Editing a minibinder against a bacterial DUF86 protein

The starting design is a 74-residue helical minibinder that lays its second helix across helices of its target, a bacterial DUF86 domain-containing protein. The following loop and the third helix add contacts at one end.

Target sequence: MDRDIVQAKLESLRRCVERIADKTPSSADRLAHDPDLQDIIALNLQRAVQLCVDLAAHVIADTSSKAPSTMADNFAILQEANVITPALAERMMKAVGFRNIAVHSYQTIDWNIVYQICTRHLNDFRQFAKAIAQQLAKH

Starting design: SNLTPEEQSRVRKARYRKMTARELIREIIYKARLIDYLLDVLKHEGPNSRQTAEMIQQQAAEVIDLIEVLKEKV

The predicted pose of the binder on its target:
Amino acid sequence: MDRDIVQAKLESLRRCVERIADKTPSSADRLAHDPDLQDIIALNLQRAVQLCVDLAAHVIADTSSKAPSTMADNFAILQEANVITPALAERMMKAVGFRNIAVHSYQTIDWNIVYQICTRHLNDFRQFAKAIAQQLAKH
Amino acid sequence: SNLTPEEQSRVRKARYRKMTARELIREIIYKARLIDYLLDVLKHEGPNSRQTAEMIQQQAAEVIDLIEVLKEKV
Repeated sequence: MDRDIVQAKLESLRRCVERIADKTPSSADRLAHDPDLQDIIALNLQRAVQLCVDLAAHVIADTSSKAPSTMADNFAILQEANVITPALAERMMKAVGFRNIAVHSYQTIDWNIVYQICTRHLNDFRQFAKAIAQQLAKH
Repeated sequence: SNLTPEEQSRVRKARYRKMTARELIREIIYKARLIDYLLDVLKHEGPNSRQTAEMIQQQAAEVIDLIEVLKEKV
């Protein structure tokens, strides 16, 4: 596992999460009616999910012979290896679903769902990052 | 591990003594960045923060040992 690349990605993930927290408005309605906040939050959520997939791939290459066939497979493999809990794996797979919508179908984004991610599930990224940090501490 | 913290520290320092000062400094920086990251995690955790605090404590103990060995080389 390339520790420097993994650390840089963890720091990028922290910056994405901080940006989302800083820009999350006081209500879902404000998010639904502010295209500038929509763009900032969607971009940083998309980046956060991609960084988590990349981080998972680094750990998988170090700890398993399995090759993920989809982005979501990365989290299933980490769960099977007991790197993350089943509950966290499930939430990370749902985040991949959002990232795919944000990349491919931006006009169909439900901003009420995005607001729930930003206010209720942002810590899932931090808990995922903690699991990766635990793998780094072993090396 | 069945080793005491003191025994673990002795084993680590024996390994660190084989490293150059430049390599020791790099390890200290790497662990300091990891501690910084774990502190951010800790700041946002609720009642489950004990494990994160223990992870930070372990990294800090390793940094102390790295610095002790670095001091022997300067």

Every statement about binding here, whether a structure or an outcome, is computed rather than measured. Each mutant is made from the best design so far, called the template, and is compared with it.

The first mutant changes histidine 44 to glutamine. Near the end of the binder's second helix, His44 rests against target Arg126 and hydrogen bonds to it. Following this edit, the complex is predicted to be far less stable. Glutamine still touches Arg126 but makes no hydrogen bond, while binder Glu45 loses its bond to target Gln127 and binder Met55 leaves target Lys130. A flat ring may sit against the arginine better than a flexible amide does.

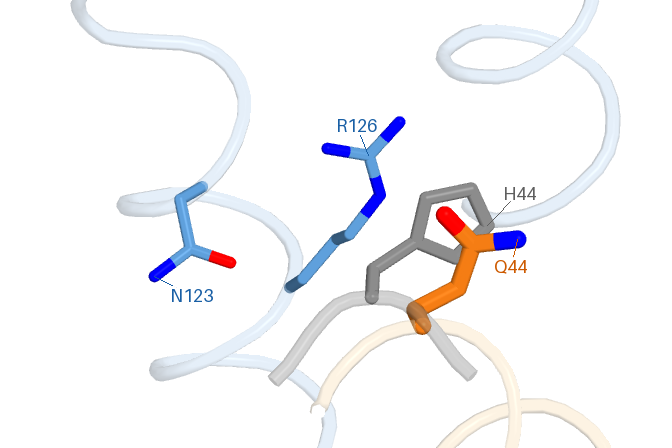
Histidine 44 to glutamine beside target Asn123 and Arg126, with the old side chain gray, the new one orange and target residues blue. The close-ups each come from a single predicted structure, whose polar contacts are dashed; some don't hold up in repeat predictions, and the text doesn't count them.

The next edit, glutamine 51 to isoleucine, is in the third helix, where Gln51 hydrogen bonds to target Lys130. Predicted recognition of the target is poorer. Isoleucine only grazes target Lys130 and Gln134, and the salt bridge from binder Arg33 to target Glu11 disappears. A hydrocarbon side chain cannot accept a hydrogen bond from lysine, which probably contributes to the loss.

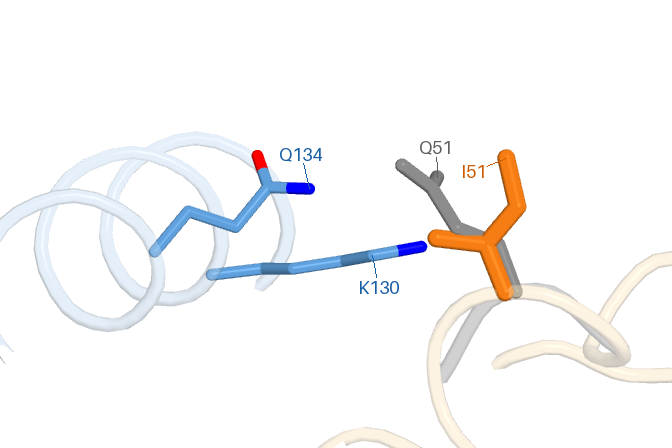
Glutamine 51 to isoleucine, with target Lys130 and Gln134.

Valine 41 to aspartate alters a second-helix residue that packs against the same target lysine. With this edit, the binder is predicted to bind far less tightly, and no reliable bound arrangement emerges. An acid near a lysine can look attractive, but much of lysine is a hydrocarbon stem, which may need a nonpolar neighbor here.

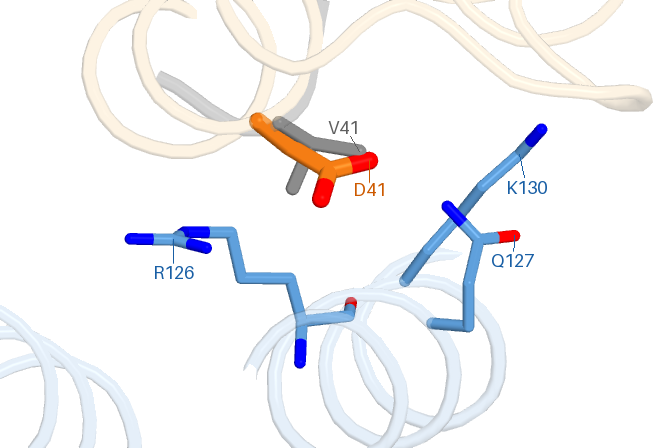
Valine 41 to aspartate, overlaid on the template's pose, with target Arg126, Gln127 and Lys130.

Leucine 34 to glutamine changes the side chain lying against target Ala133 and Ala137. The modelled complex is far less stable, and its geometry is too uncertain to give new contacts. Alanine side chains offer an amide no hydrogen-bonding partner, so this patch probably needs hydrophobic cover.

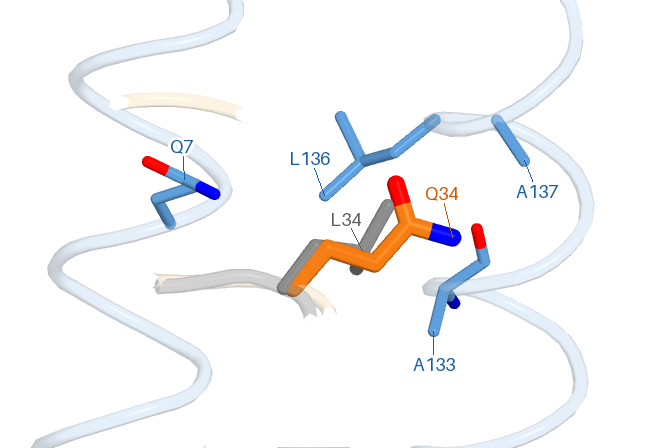
Leucine 34 to glutamine, overlaid on the template's pose, with target Ala133, Leu136 and Ala137.

Glutamate 45 to lysine reverses a charge in the binder's loop, where Glu45 forms a salt bridge with target Lys130 and a hydrogen bond with target Gln127. Computed recognition is far poorer, and the binder cannot be placed with confidence. The likely cause is that attraction to Lys130 becomes repulsion.

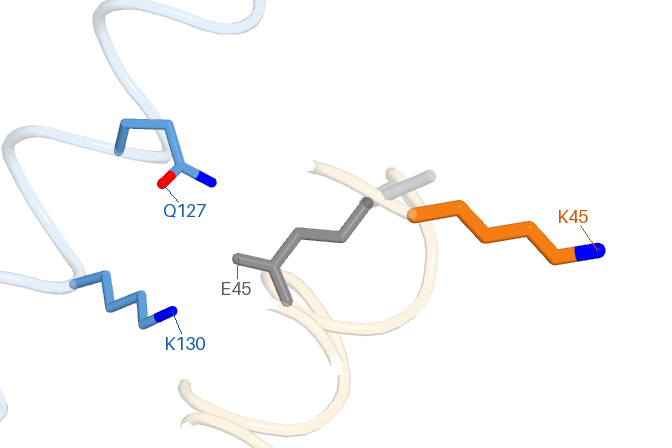
Glutamate 45 to lysine, overlaid on the template's pose, with target Gln127 and Lys130.

Valine 41 to glutamate returns to the valine resting on target Lys130, this time with a longer acid. The binder is expected to bind far less tightly, and again has no dependable placement. Since both acids fare alike, the trouble seems to be charge at a nonpolar contact, whatever the reach of the side chain.

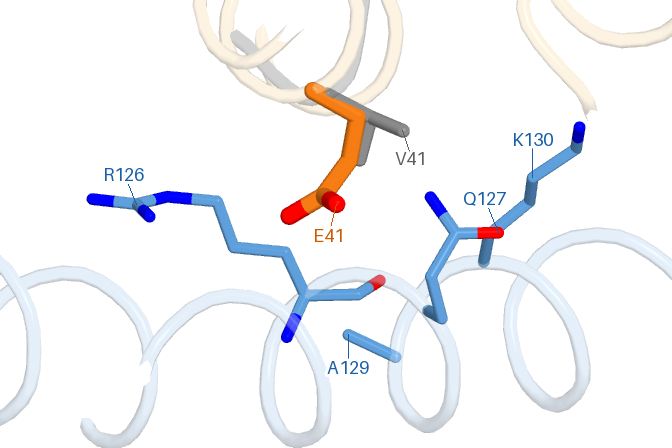
Valine 41 to glutamate, overlaid on the template's pose, with target Arg126, Gln127, Ala129 and Lys130.

Tyrosine 37 to leucine edits the middle of the binding helix, where the ring touches target Leu10, Arg14 and Ala129. Following this edit, the predicted complex is far more stable, and the mutant becomes the template. Leucine packs against target Leu10 and Glu11, although binder Tyr30 loses its hydrogen bond to the backbone of target Leu136. The contacts alone do not explain so large a gain. Perhaps a smaller, wholly nonpolar side chain fits more comfortably against the target's helices.

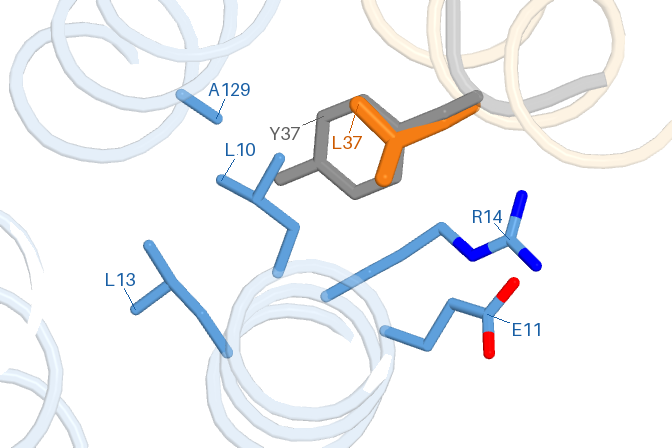
Tyrosine 37 to leucine, with target Leu10, Glu11, Arg14 and Ala129.

With Leu37 carried forward, glutamine 51 to glutamate turns the amide that bonds to target Lys130 into an acid. Predicted recognition is about the same, so the template keeps glutamine. Glutamate lies against the lysine and forms a salt bridge with it. Either polar partner apparently serves, possibly because water weakens the added attraction between charges.

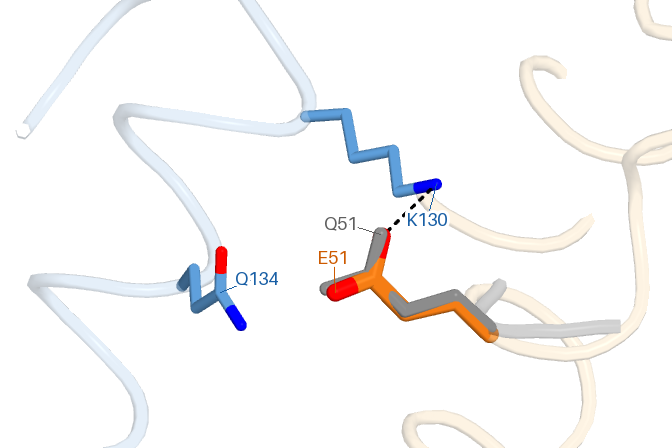
Glutamine 51 to glutamate, with target Lys130 and Gln134.

Glutamine 51 to tryptophan replaces that same partner of target Lys130 with a large aromatic group. The binder is predicted to bind less tightly. Despite its size, tryptophan hardly meets target Lys130 or Gln134. As with isoleucine, what seems to be missing is an oxygen that can engage the lysine's amino group.

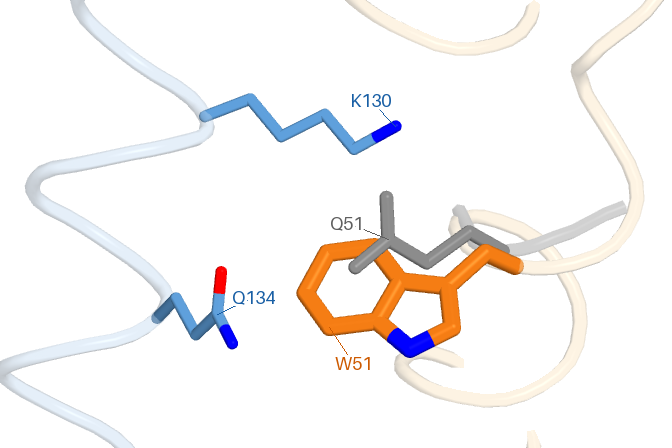
Glutamine 51 to tryptophan, with target Lys130 and Gln134.

Aspartate 40 to phenylalanine changes a second-helix residue that touches target Arg14 and sits near the like charge of target Glu18. The modelled complex is about equally stable, and the edit is not kept. The ring spreads across target Arg14, Val17, Glu18 and Arg126, but binder His44 loses hydrogen bonds to target Asn123 and Arg126. Those losses may offset the broader packing and the relief from repulsion.

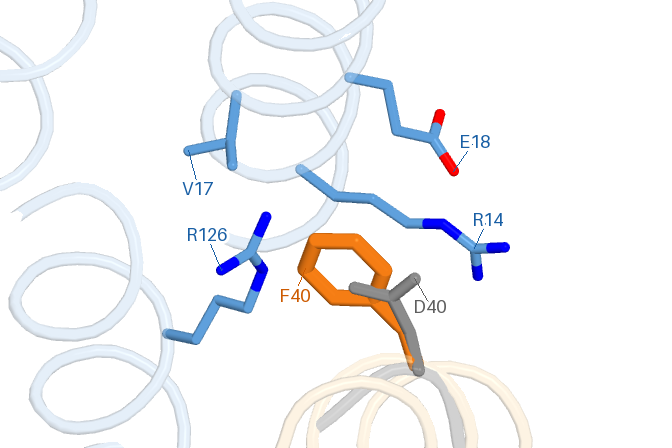
Aspartate 40 to phenylalanine, with target Arg14, Val17, Glu18 and Arg126.

Glutamate 45 to glutamine makes a neutral residue of the loop acid that pairs with target Lys130 and Gln127. In this mutant, predicted recognition is far poorer, with no trustworthy bound structure. Glutamine has nearly the same shape and can still hydrogen bond. Together with the lysine mutant, this suggests that the negative charge itself is needed.

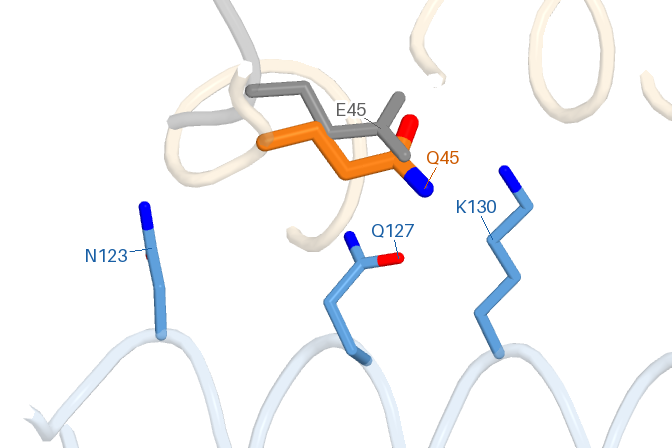
Glutamate 45 to glutamine, overlaid on the template's pose, with target Asn123, Gln127 and Lys130.

Tyrosine 30 to glutamate moves to the other end of the interface, where Tyr30 lies against target Arg3 and Gln7 and has a backbone hydrogen bond to the latter. The binder is expected to bind less tightly. Glutamate keeps that bond and gains a salt bridge to Arg3, but stops packing against Gln7. Binder Leu34 now touches target Leu136, while binder Arg33 loses its bonds to target Gln7 and Glu11. The new charge pair probably fails to repay the disruption around it.

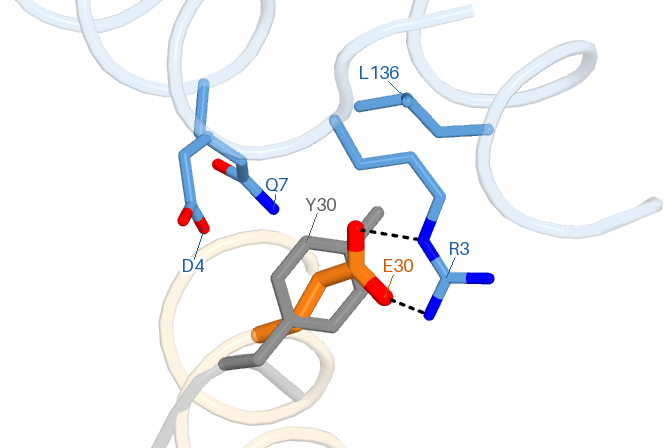
Tyrosine 30 to glutamate, with target Arg3, Asp4, Gln7 and Leu136.

Glutamine 8 to arginine edits a residue of the binder's first helix that has no lasting contact with the target. The predicted complex is about as stable as before, and the template stands. Arginine finds no steady partner either, presumably because it is too far away.

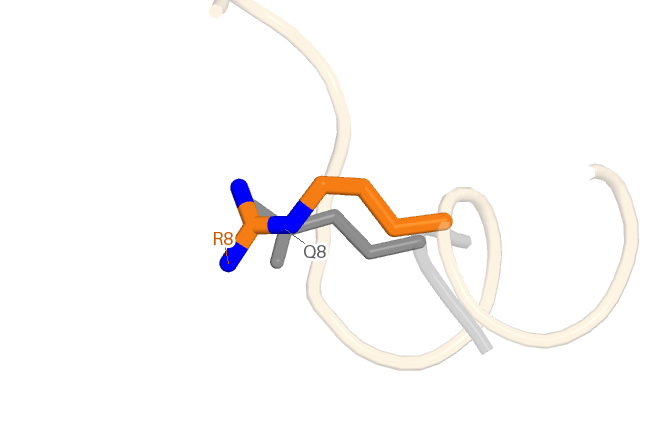
Glutamine 8 to arginine, with no target residue near enough to draw.

Aspartate 40 to tryptophan revisits the acid beside target Arg14 and Glu18. Predicted recognition is better, and this mutant becomes the template. Tryptophan covers target Arg14, Val17, Glu18, Arg126 and Ala129, and hydrogen bonds to Glu18. Binder Tyr30 regains its bond to the backbone of target Leu136, while binder His44 loses the same bonds as it does with phenylalanine. The larger ring system and its NH donor plausibly explain why tryptophan gains where phenylalanine only breaks even.

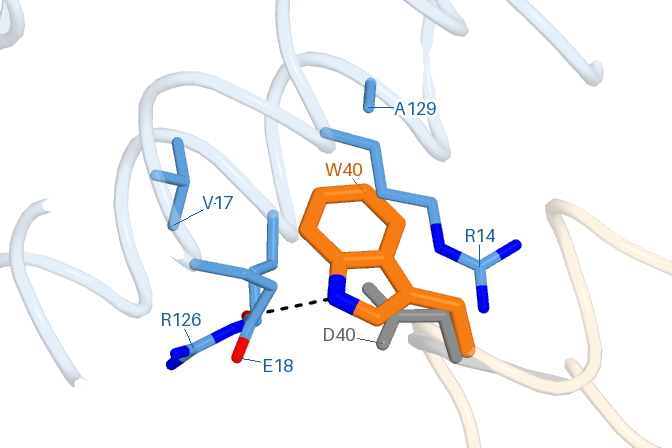
Aspartate 40 to tryptophan, with target Arg14, Val17, Glu18, Arg126 and Ala129.

On the template carrying Leu37 and Trp40, valine 63 to isoleucine enlarges a third-helix residue with no consistent target contact. The binder is predicted to bind about as tightly, and valine stays. Isoleucine also remains outside the interface, so its extra carbon probably has little to act on.

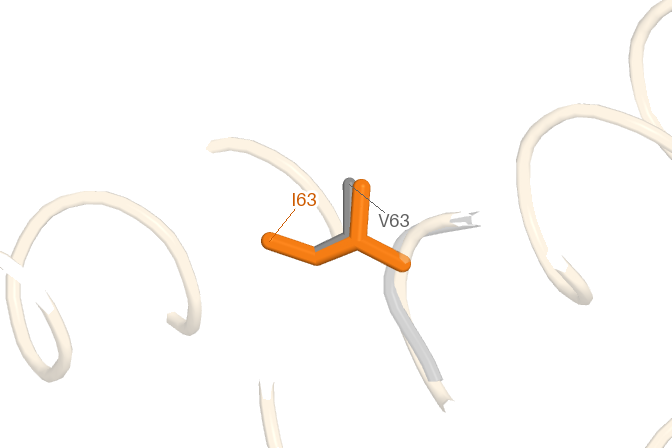
Valine 63 to isoleucine, with no target residue near enough to draw.

Alanine 14 to valine adds bulk in the binder's first helix, where the alanine makes no regular contact with the target. The computed stability of the complex is essentially unchanged, and the edit is left out. Valine does not engage the target either, which likely accounts for the result.

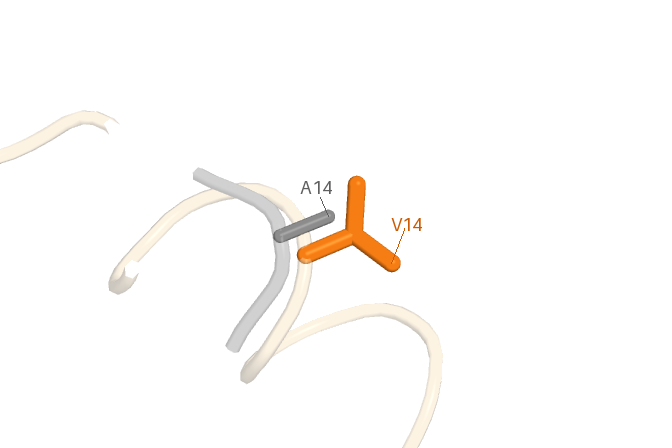
Alanine 14 to valine, with no target residue near enough to draw.

Histidine 44 to tyrosine replaces a ring that, in the current template, simply leans on target Arg126. Predicted recognition is intact but no better, so histidine remains. Tyrosine keeps that contact, and also touches and hydrogen bonds to target Glu18. Set beside the glutamine mutant, this suggests that a ring is what counts here, though the two edits are made on different templates.

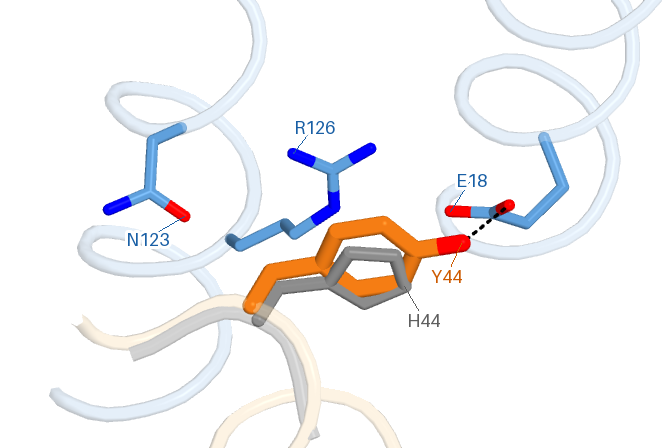
Histidine 44 to tyrosine, with target Glu18, Asn123 and Arg126.

Tyrosine 30 to arginine puts a positive charge in place of the ring that touches target Arg3 and Gln7 and bonds to the backbone of target Leu136. The modelled binder holds on about as tightly, and the template keeps tyrosine. Arginine packs against Arg3 despite their like charges and forms a salt bridge with target Asp4. Binder Arg33 loses its hydrogen bond to Gln7 but keeps its bridge to target Glu11. That surviving bridge may help explain why arginine is tolerated better than glutamate.

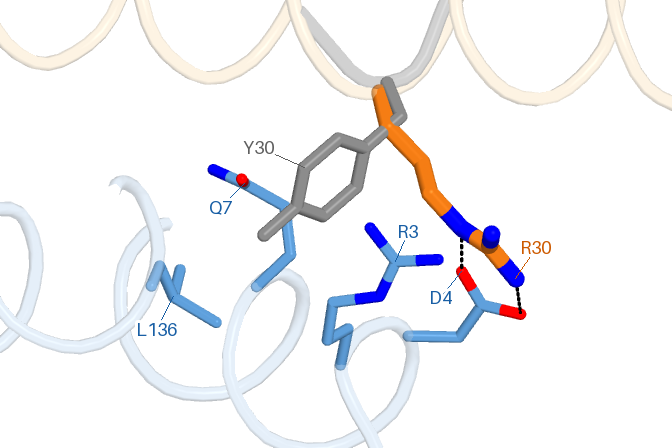
Tyrosine 30 to arginine, with target Arg3, Asp4, Gln7 and Leu136.

Alanine 53 to glutamine lengthens a third-helix residue that has no steady partner on the target. The predicted complex is about equally stable, and the edit is not adopted. The new glutamine gains no partner, and although nearby binder Gln51 now packs against target Lys130, that adjustment seems to matter little.

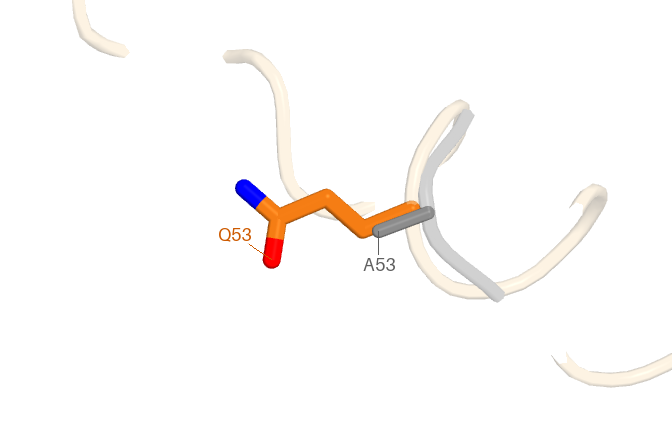
Alanine 53 to glutamine, with no target residue near enough to draw.

The best design overall carries tyrosine 37 to leucine and aspartate 40 to tryptophan. It is predicted to bind far better than the starting design, and its interface is modelled with confidence.

Final design: SNLTPEEQSRVRKARYRKMTARELIREIIYKARLIDLLLWVLKHEGPNSRQTAEMIQQQAAEVIDLIEVLKEKV

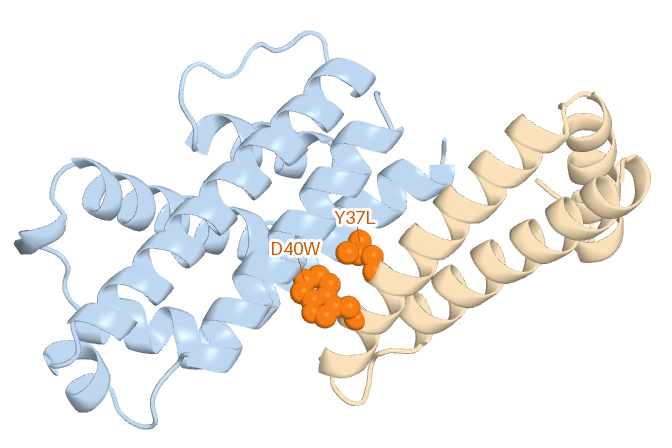
The whole final complex, with the target pale blue, the binder pale orange, and the binder's Leu37 and Trp40 side chains as orange spheres.

Against this target, the predictions favor a helix with a nonpolar center and polar anchors around it. In the center, binder Leu34 covers target Ala133 and Ala137, binder Leu37 meets target Leu10, and binder Val41 rests on target Lys130. Leucine suits binder position 37 much better than tyrosine. Position 40 does best with tryptophan, which spans the target surface from Arg14 to Ala129 and donates a hydrogen bond to target Glu18.

Around that center, the predictions favor a negative charge at binder position 45 and a hydrogen-bond acceptor at 51, both facing target Lys130, and an aromatic ring at 44 against target Arg126. Binder position 30 accepts tyrosine or arginine. The binder edits to avoid are acids at 41, glutamine at 34 or 44, loss of the acid at 45, hydrophobic side chains at 51, and glutamate at 30. The edits tried away from the interface, at binder positions 8, 14, 53 and 63, leave predicted binding about where it was.